Client: The site is mostly loops and a short strand, rich in glycine and nonpolar residues, with no charged side chain to pair with. How does a nanobody grip that? The target is a lactococcin 972 family bacteriocin from Lactobacillales.

Target sequence: MKSAKKLMTAFAVTAGLLGTGVGSAVMAASVGGGTWNYGVGLTGTFGYSDYLHNSKTHSASVGRTKSDCNKVTKTKGVWAQSKYTKIPPTGLNYWWSVS

Starting nanobody: EVQLVESGGGLVQTGGSLRLSCTASGSISNFLFMGWYRQVPGTQYELVAGIFRSGSTIYEDSVKGRFTISRDNAKNTLYLQMNSLKPEDTGMYYCAGKLLGRKEPSWGQGTQVTVSS

This is the structural model for those sequences.
């Protein structure tokens, strides 16, 4: 599982199409051969991590630590979308992985 | 980068009213969302009320009809009008906002609201 520092490629991503929060604008990143969107939900009540890989099984995770997180695994071509409720949503970590 | 400072908390009797203010050190028109959050002692934080940049609002079910969120972009201030207060509204109230391009919300230090029976 690869720890994410926010990859600062400025992509405009249509809010509401990706991400599990209320209509947020997010920074998309091309990592690991896939597309990764992550951040704090717009309402300040959760963090999210969404990852898509078109050719491999993949996962997205968000949480306090690797042992206290929500991890979602999906097959190729299906968005892995994870959400972790925390208020305030500070101090969260975000991950992606490819099998 | 934008600092948020809450004010207007205090002690009030059941049935009373308070108006909370949250003044920003910069323009609030750039927030995608601003909200009021509270922590009742011994419980988790909850979102009480929020306002989107569009002007749309959301409210926690227990405060609908009693609380009204509003903003004044010219004064860079977010408000929470709290009417018909109940003892269960007692808690520390925080203002927060989410700017585009920021990972985490800007979060204030809180103002205490105490509702006596």
């Amino acid at each position: 599982m690869k720890s994410a520092k926010k990859l600062m490629t400025a992509f405009a991503v249509t809010a509401g199409l990706l991400g599990t929060g209320v209509g947020s604008a997010v920074m998309a990143a091309s990592v690991g051969g896939g597309t990764w969107n992550y951040g704090v939900g717009l309402t300040g009540t959760f963090g999210y991590s969404d990852y898509l890989h078109n050719s491999k099984t993949h996962s997205a995770s968000v949480g306090r630590t690797k042992s206290d997180c929500n991890k979602v695994t999906k097959t190729k071509g299906v968005w892995a979308q994870s959400k972790y409720t925390k208020i305030p949503p500070t101090g969260l970590n975000y991950w992606w992985s490819v099998s | 980068e934008v600092q948020l400072v809450e004010s207007g908390g205090g002690l009030v009797q059941t049935g009373g009213s308070l108006r909370l203010s949250c003044t920003a050190s910069g323009s609030i028109s750039n927030f995608l969302f601003m909200g009021w959050y509270r922590q009742v002692p011994g419980t988790q934080y909850e979102l009480v009320a929020g306002i989107f940049r569009s002007g749309s609002t959301i409210y926690e079910d227990s405060v609908k009809g009693r609380f009204t969120i509003s903003r004044d972009n010219a004064k860079n201030t977010l408000y929470l009008q709290m009417n018909s207060l109940k003892p269960e509204d007692t808690g520390m109230y925080y203002c927060a906002g989410k700017l585009l391009g920021r990972k985490e919300p800007s979060w204030g230090q809180g103002t205490q609201v105490t509702v006596s029976s």

Consultant: Such a surface offers mainly hydrophobic packing and backbone hydrogen bonds. All structures and binding effects here are computed predictions, not experimental measurements. Numbering is sequential along each chain, with no antibody scheme.

Initially, the binder's Leu32, Phe33, Phe52 and Lys98 gather around target Leu42. Binder Pro105 rests on target Val40 and Pro89, while the framework meets target Thr43, Thr45, Ile87 and Pro88. Each candidate is compared with the baseline, the best design so far.

Client: What do Lys103Arg and Pro105Ile in the binder's CDR3 do?

Consultant: The modelled interaction gets much stronger, and this becomes the baseline. Lys103 only grazed the target. In a shifted pose, Arg103 lies against target Val26 and Tyr38 and hydrogen-bonds to the backbone of Met27 and Tyr38, while its own backbone pairs with Val40. Ile105 keeps proline's partners. Arginine's branched hydrogen-bond donor plausibly suits exposed backbone, though the changes share the credit.

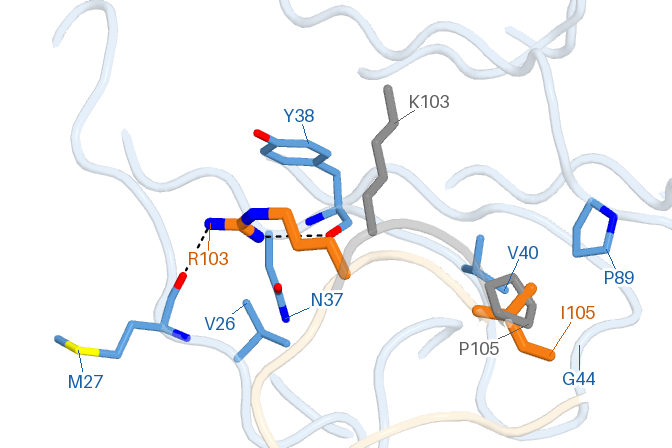
Lys103Arg and Pro105Ile near target Met27, Tyr38, Val40 and Pro89, with old side chains gray, new ones orange and target residues blue. The close-ups each come from a single predicted structure, whose polar contacts are dashed; the discussion ignores those that don't recur across predictions.

Client: What about Lys98Val with Leu100Ile, also in CDR3?

Consultant: The pair is predicted to be neutral, so the baseline stays. Val98 keeps target Val40 but gives up Leu42, and Ile100 loses leucine's hold on Ala25. The pose moves and binder Tyr37 gains target Ile87, perhaps offsetting the losses.

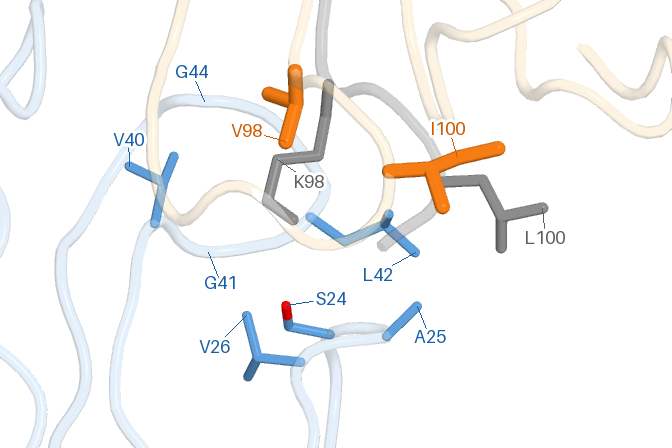
Lys98Val and Leu100Ile with target Ala25, Val40 and Leu42.

Client: And Phe33Tyr in CDR1?

Consultant: It comes out far behind in the prediction. The ring still sits on target Leu42 and Thr43, but binder Leu47 loses target Thr45, and binder Lys98 loses Val40. The added hydroxyl may be hard to accommodate in this close packing.

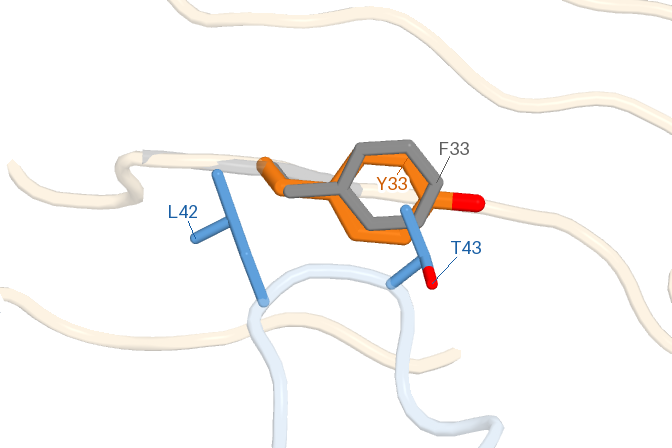
Phe33Tyr beside target Leu42 and Thr43, with the old binder laid onto the new pose.

Client: How does Leu32Arg in CDR1 fare with Ile105Phe?

Consultant: The modelled interface deteriorates. Arg32 retains target Leu42 but drops Ser24. Phe105 leaves target Pro89 and spreads from Val40 across Leu42, Thr43 and Gly44. The pose shifts and binder Arg103 loses target Val26, so the larger ring may be displacing its neighbours, although the arginine at 32 could also matter.

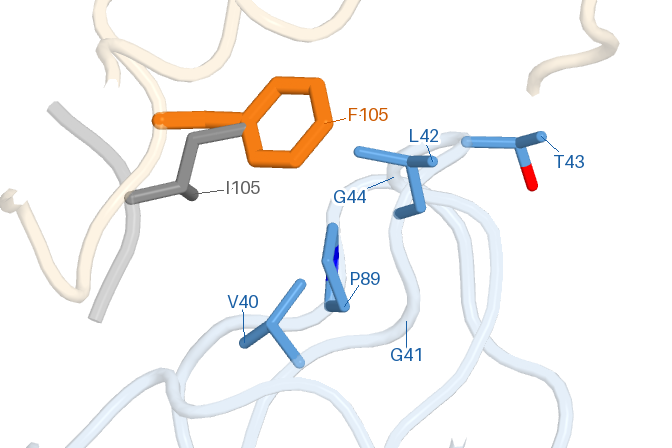
Ile105Phe among target Val40, Leu42, Thr43, Gly44 and Pro89.

Client: Suppose Phe33Tyr is paired with Gly101Lys in CDR3?

Consultant: That candidate is far less likely to bind, by the model. No reliable pose emerges to compare with Phe33's packing or Gly101's light touch on target Ser24 through Val26. Tyr33 was already costly alone, so lysine's part is unclear.

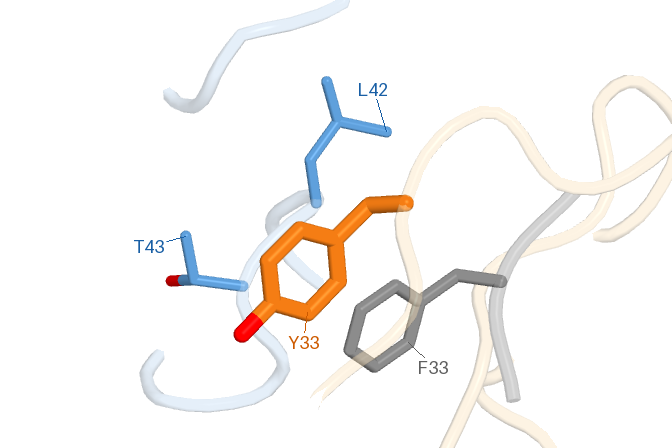
Phe33Tyr with target Leu42 and Thr43.

Client: What happens with Leu32Asn and Gly101Glu?

Consultant: The modelled interface improves, and both changes join the baseline. Asn32 only brushes target Leu42, where leucine packed on it and Ser24. Glu101, like glycine, hardly meets the target. Binder Leu100, however, gains target Leu42 and trades packing on Ala25 for a backbone hydrogen bond to it. The benefit may come from how the loops settle, and cannot be assigned to either change.

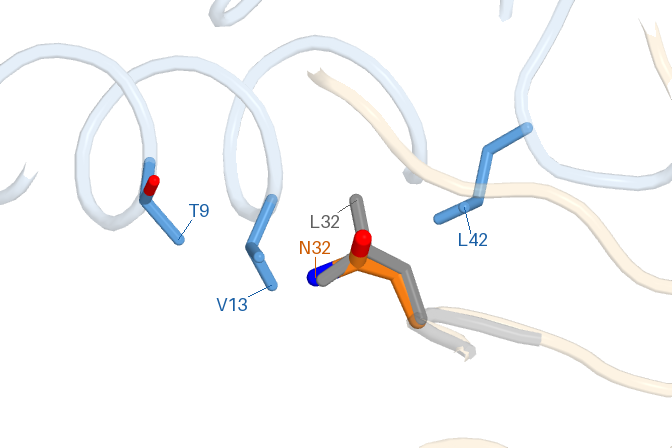
Leu32Asn near target Thr9, Val13 and Leu42, with the old binder laid onto the new pose.

Client: What of Phe52Leu in CDR2 together with Ile105Tyr?

Consultant: They are predicted to be strongly deleterious, and the model finds no convincing placement. Phe52 lay against target Leu42, and Ile105 against Val40 and Pro89. Removing a ring from one patch or adding a bulky one to the other could be responsible.

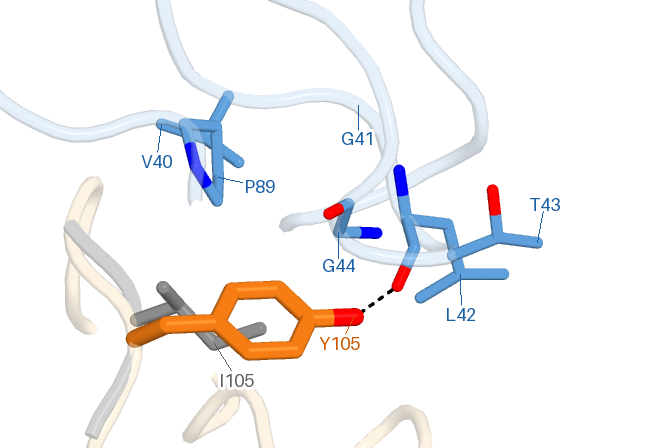
Ile105Tyr with target Val40, Leu42 and Pro89.

Client: And Phe33Val alone?

Consultant: The modelled interaction gets much weaker, with no dependable pose. Valine is nonpolar but probably too short to replace the ring on target Leu42 and Thr43. Since tyrosine also fared badly, this position seems to need phenylalanine's particular size and plain surface.

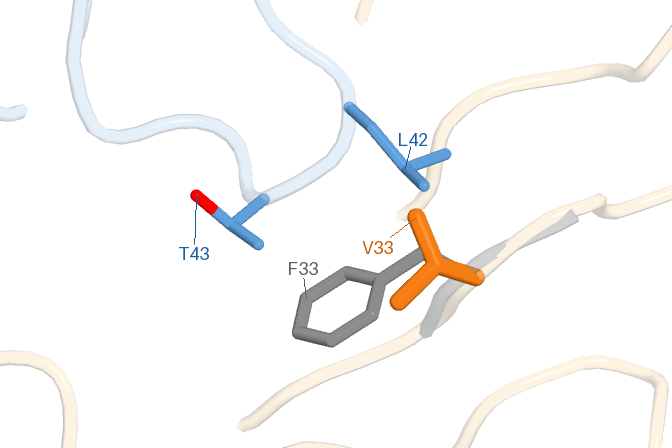
Phe33Val beside target Leu42 and Thr43, with the variant laid onto the earlier design's pose.

Client: What does Leu100Ile do by itself?

Consultant: It comes out level in the prediction, and Leu100 stays. Isoleucine leaves target Leu42 for Gly23, Ser24 and Ala25, keeping the backbone bond to Ala25 and adding bonds to the backbone of Ser24 and Val26. These may merely compensate for the lost hydrophobic packing.

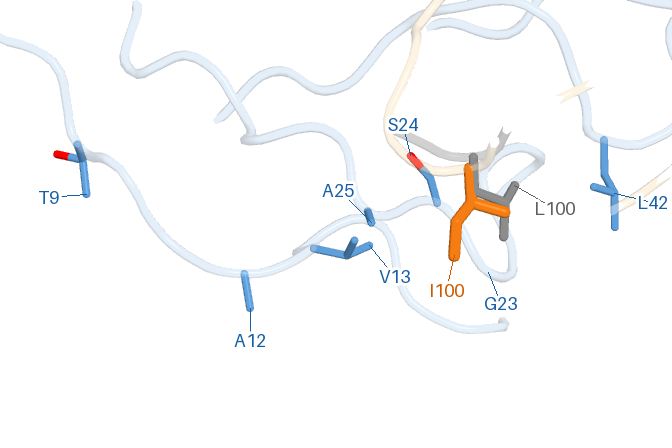
Leu100Ile among target Gly23, Ser24, Ala25 and Leu42.

Client: How about Glu101Gly with Ile105Tyr?

Consultant: By the model, binding becomes far less likely, and the pose is unresolved. Glu101 only skimmed target Ala25 and Val26, whereas Ile105 packed on Val40 and Pro89. Suspicion falls on Tyr105, present in both candidates of this kind, though glycine could also loosen the loop.

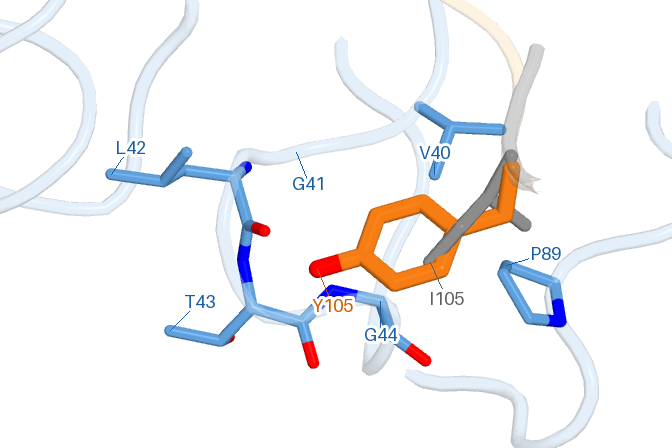
Ile105Tyr near target Val40 and Pro89, with the variant laid onto the earlier design's pose.

Client: What is the effect of Asn32Phe?

Consultant: It falls behind in the prediction. Phe32 packs on target Leu42, which asparagine only brushed, but binder Phe52 loses that same residue. The rings appear to compete for one leucine, so a new hydrophobic contact costs an existing one.

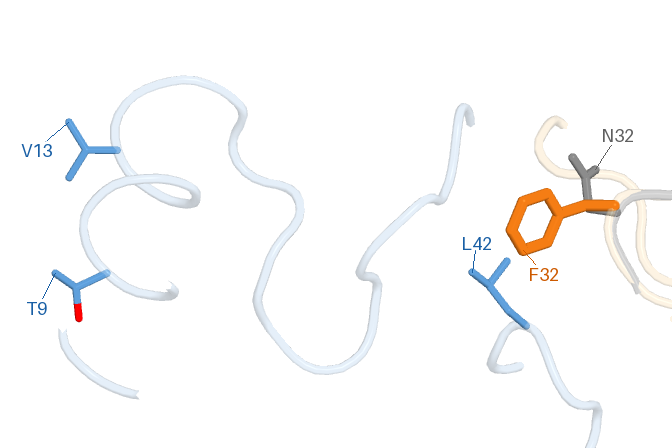
Asn32Phe with target Thr9, Val13 and Leu42.

Client: And Arg103Asp?

Consultant: The modelled interface deteriorates sharply. Aspartate just grazes target Val40, and arginine's packing and hydrogen bonds around Val26, Met27 and Tyr38 vanish. The pose shifts, and binder Leu100 loses target Ala25 and Leu42. A short carboxylate cannot donate hydrogen bonds to backbone carbonyls, and this lone change suggests that arginine anchors CDR3.

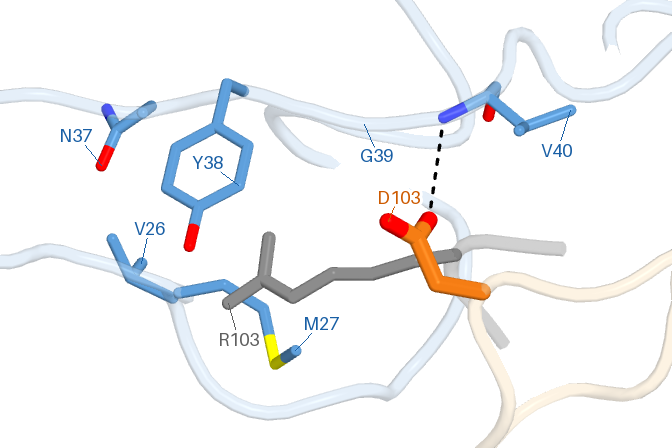
Arg103Asp with target Val26, Met27, Tyr38 and Val40.

Client: What about Glu101Gly with Ile105Phe?

Consultant: This pair is predicted to be highly deleterious. Position 101 remains marginal to the interface, while Phe105 again abandons target Pro89 for the stretch from Val40 to Gly44. In the altered pose, binder Leu100 loses target Ala25 and Leu42, and binder Trp107 loses Ile87. The ring may be crowding the loop, though glycine's share is unknown.

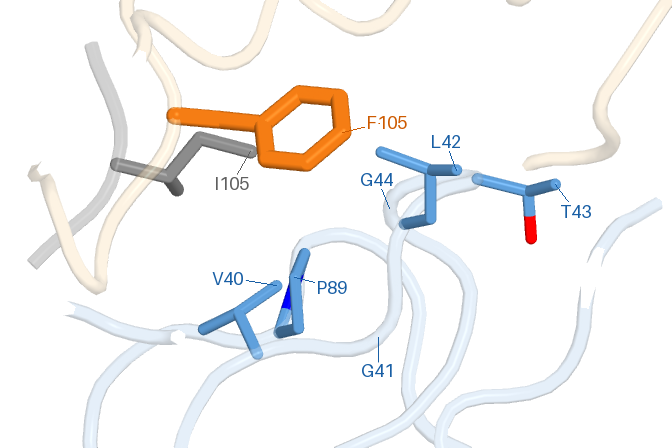
Ile105Phe against target Val40, Leu42, Thr43 and Gly44, with Pro89 also drawn.

Client: How do Phe52Tyr and Arg103Gly fare?

Consultant: They come out well behind in the prediction. Tyr52 still meets target Leu42, but Gly103 retains none of arginine's bonds and only brushes Ser24. The binder shifts toward target Leu18 and Gly21, and its Leu100 loses Ala25 and Leu42. That fits the loss of an anchor, without clearing the tyrosine.

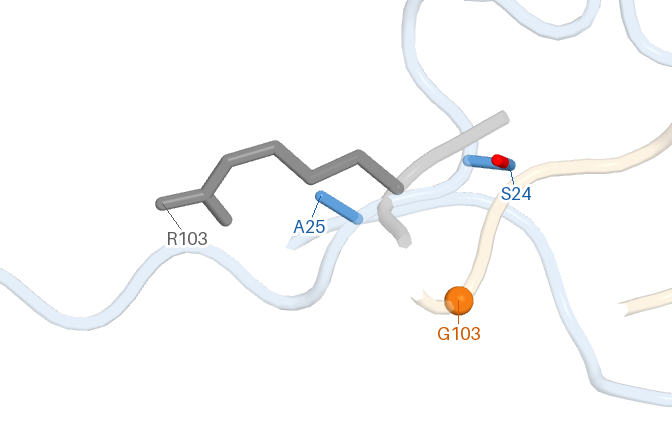
Arg103Gly near target Ser24 and Ala25, with the old binder laid onto the new pose.

Client: What does Glu101Tyr do?

Consultant: The modelled interaction is about as strong as before, so Glu101 stays. Tyrosine packs on target Ala25, which glutamate only skimmed. Binder Phe52 gains target Thr43, while binder Trp107 loses Ile87. Position 101 evidently has room for a ring and does not depend on a negative charge.

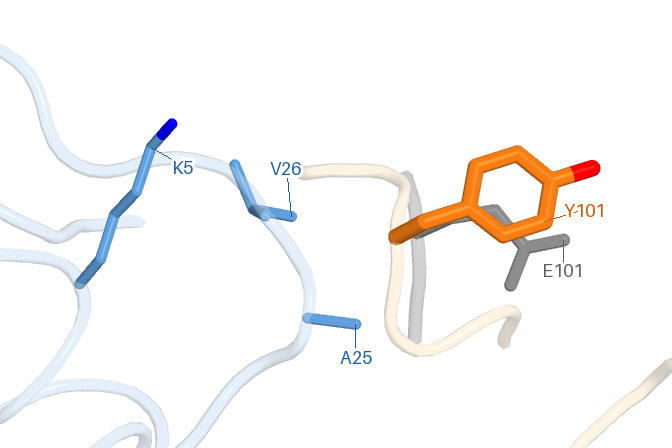
Glu101Tyr with target Lys5, Ala25 and Val26.

Client: And Lys98Val on its own?

Consultant: It is predicted to be beneficial and enters the baseline. Valine keeps target Leu42 and releases Val40. Binder Arg103 gains target Gly39, but backbone bonds to target Ala25 and Val40 disappear, as does Ile105's packing on Val40. The contacts do not explain the gain; removing a charge from nonpolar surroundings might. The earlier neutral result involved Ile100 and a different baseline.

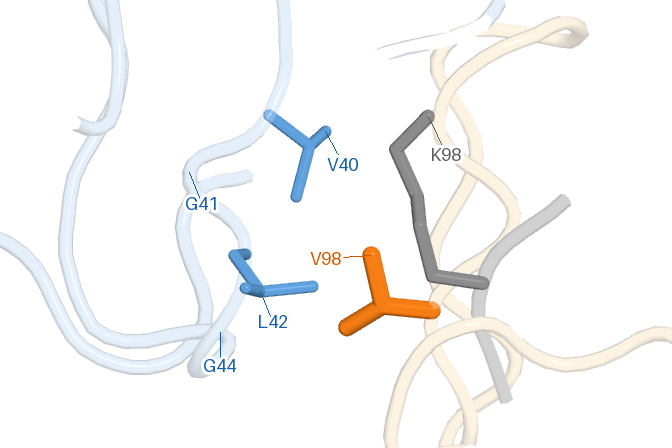
Lys98Val beside target Val40, Gly41 and Leu42.

Client: What about Val98Tyr with Glu101Ile?

Consultant: The modelled interaction weakens greatly, and no trustworthy pose remains. Val98 rested on target Leu42, and in this baseline Glu101 packs on Ala25. Tyrosine may be too bulky beside Leu42, but isoleucine's effect is not separated out.

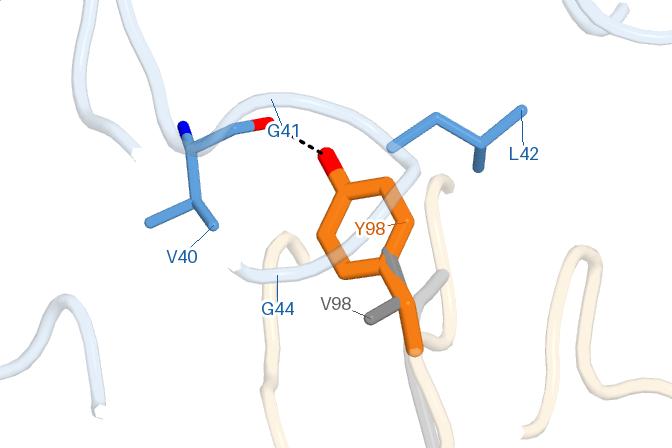
Val98Tyr with target Val40, Gly41 and Leu42.

Client: How does Glu101Ala do with Ile105Phe?

Consultant: The candidate is much less likely to bind, by the model. Ala101 gives up target Ala25. Phe105 keeps Pro89 this time and also reaches Gly44, Pro88 and Thr90, yet binder Val98 and Leu100 both lose target Leu42. Again, the ring's wider reach seems to come at its neighbours' expense, though alanine may contribute.

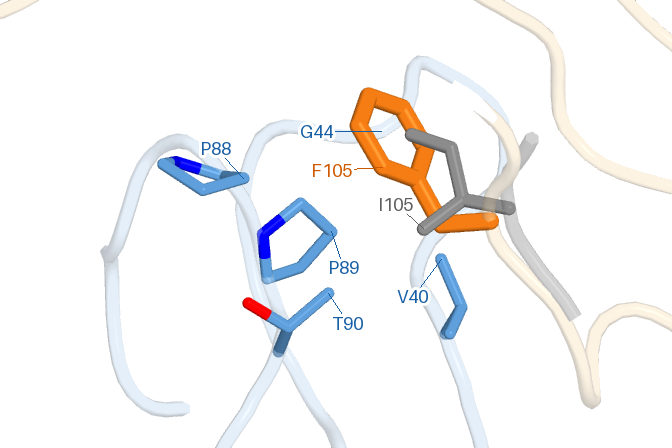
Ile105Phe among target Gly44, Pro88, Pro89 and Thr90, with the old binder laid onto the new pose.

Client: And Arg103Leu with Ile105Asn?

Consultant: The modelled interface deteriorates substantially. Leu103 packs on target Met27, Tyr38 and Gly39, but its side chain cannot make arginine's hydrogen bonds. Asn105 still meets target Pro89, now placing a polar amide against a nonpolar ring. Either could hurt, but packing alone seems insufficient at 103.

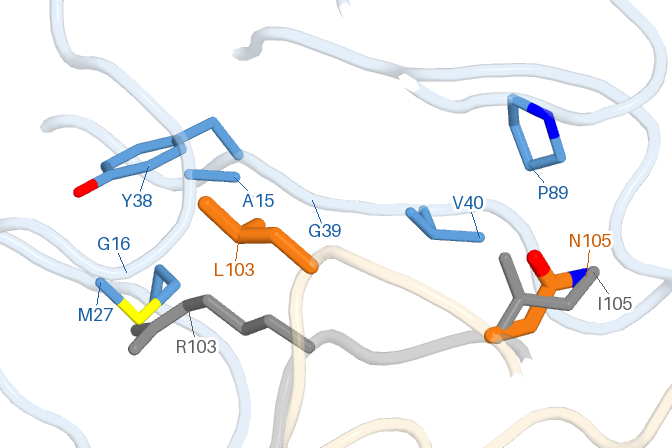
Arg103Leu and Ile105Asn near target Met27, Tyr38, Gly39 and Pro89, with the old binder laid onto the new pose.

Client: Which design is best overall?

Consultant: The one carrying Leu32Asn, Lys98Val, Gly101Glu, Lys103Arg and Pro105Ile. It comes out far ahead of the start in the prediction, with a confidently modelled interface.

Final nanobody: EVQLVESGGGLVQTGGSLRLSCTASGSISNFNFMGWYRQVPGTQYELVAGIFRSGSTIYEDSVKGRFTISRDNAKNTLYLQMNSLKPEDTGMYYCAGVLLERREISWGQGTQVTVSS

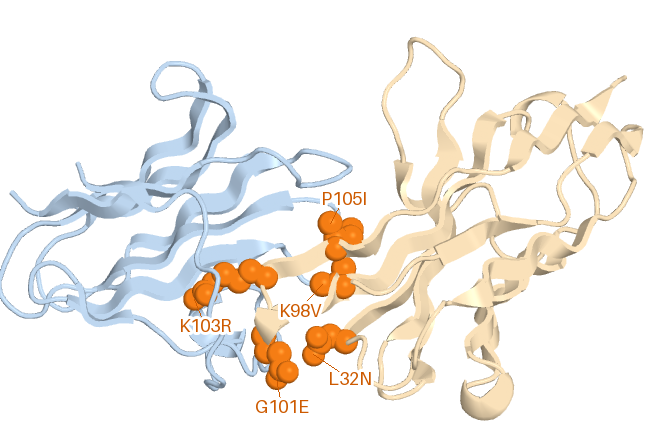
The whole final complex, with the target pale blue, the binder pale orange and side chains that differ from the start as orange spheres.

Client: So what does this target want from a binder?

Consultant: The predictions favor a snug nonpolar cluster around target Leu42, made of binder Phe33, Phe52, a compact Val98 and Leu100. They favor arginine at 103, long enough to pack along target Tyr38 and Gly39 and able to hydrogen-bond to the backbone of Met27 and Tyr38. At 105 they favor isoleucine against target Pro89, although that position never changes alone.

The framework, unchanged throughout, supplies the rest. Its Tyr37 bonds to the backbone of target Thr43, Leu47 rests on Thr45, and Tyr45 and Trp107 cover Ile87 and Pro88. Position 100 also tolerates isoleucine, and 101 takes glutamate or tyrosine.

The predictions argue against replacing Phe33 or Arg103 and against a ring at 32. Less certainly, since those changes come in pairs, they disfavor rings at 98 and 105. Extra contacts are worth little here when they displace those already holding the target.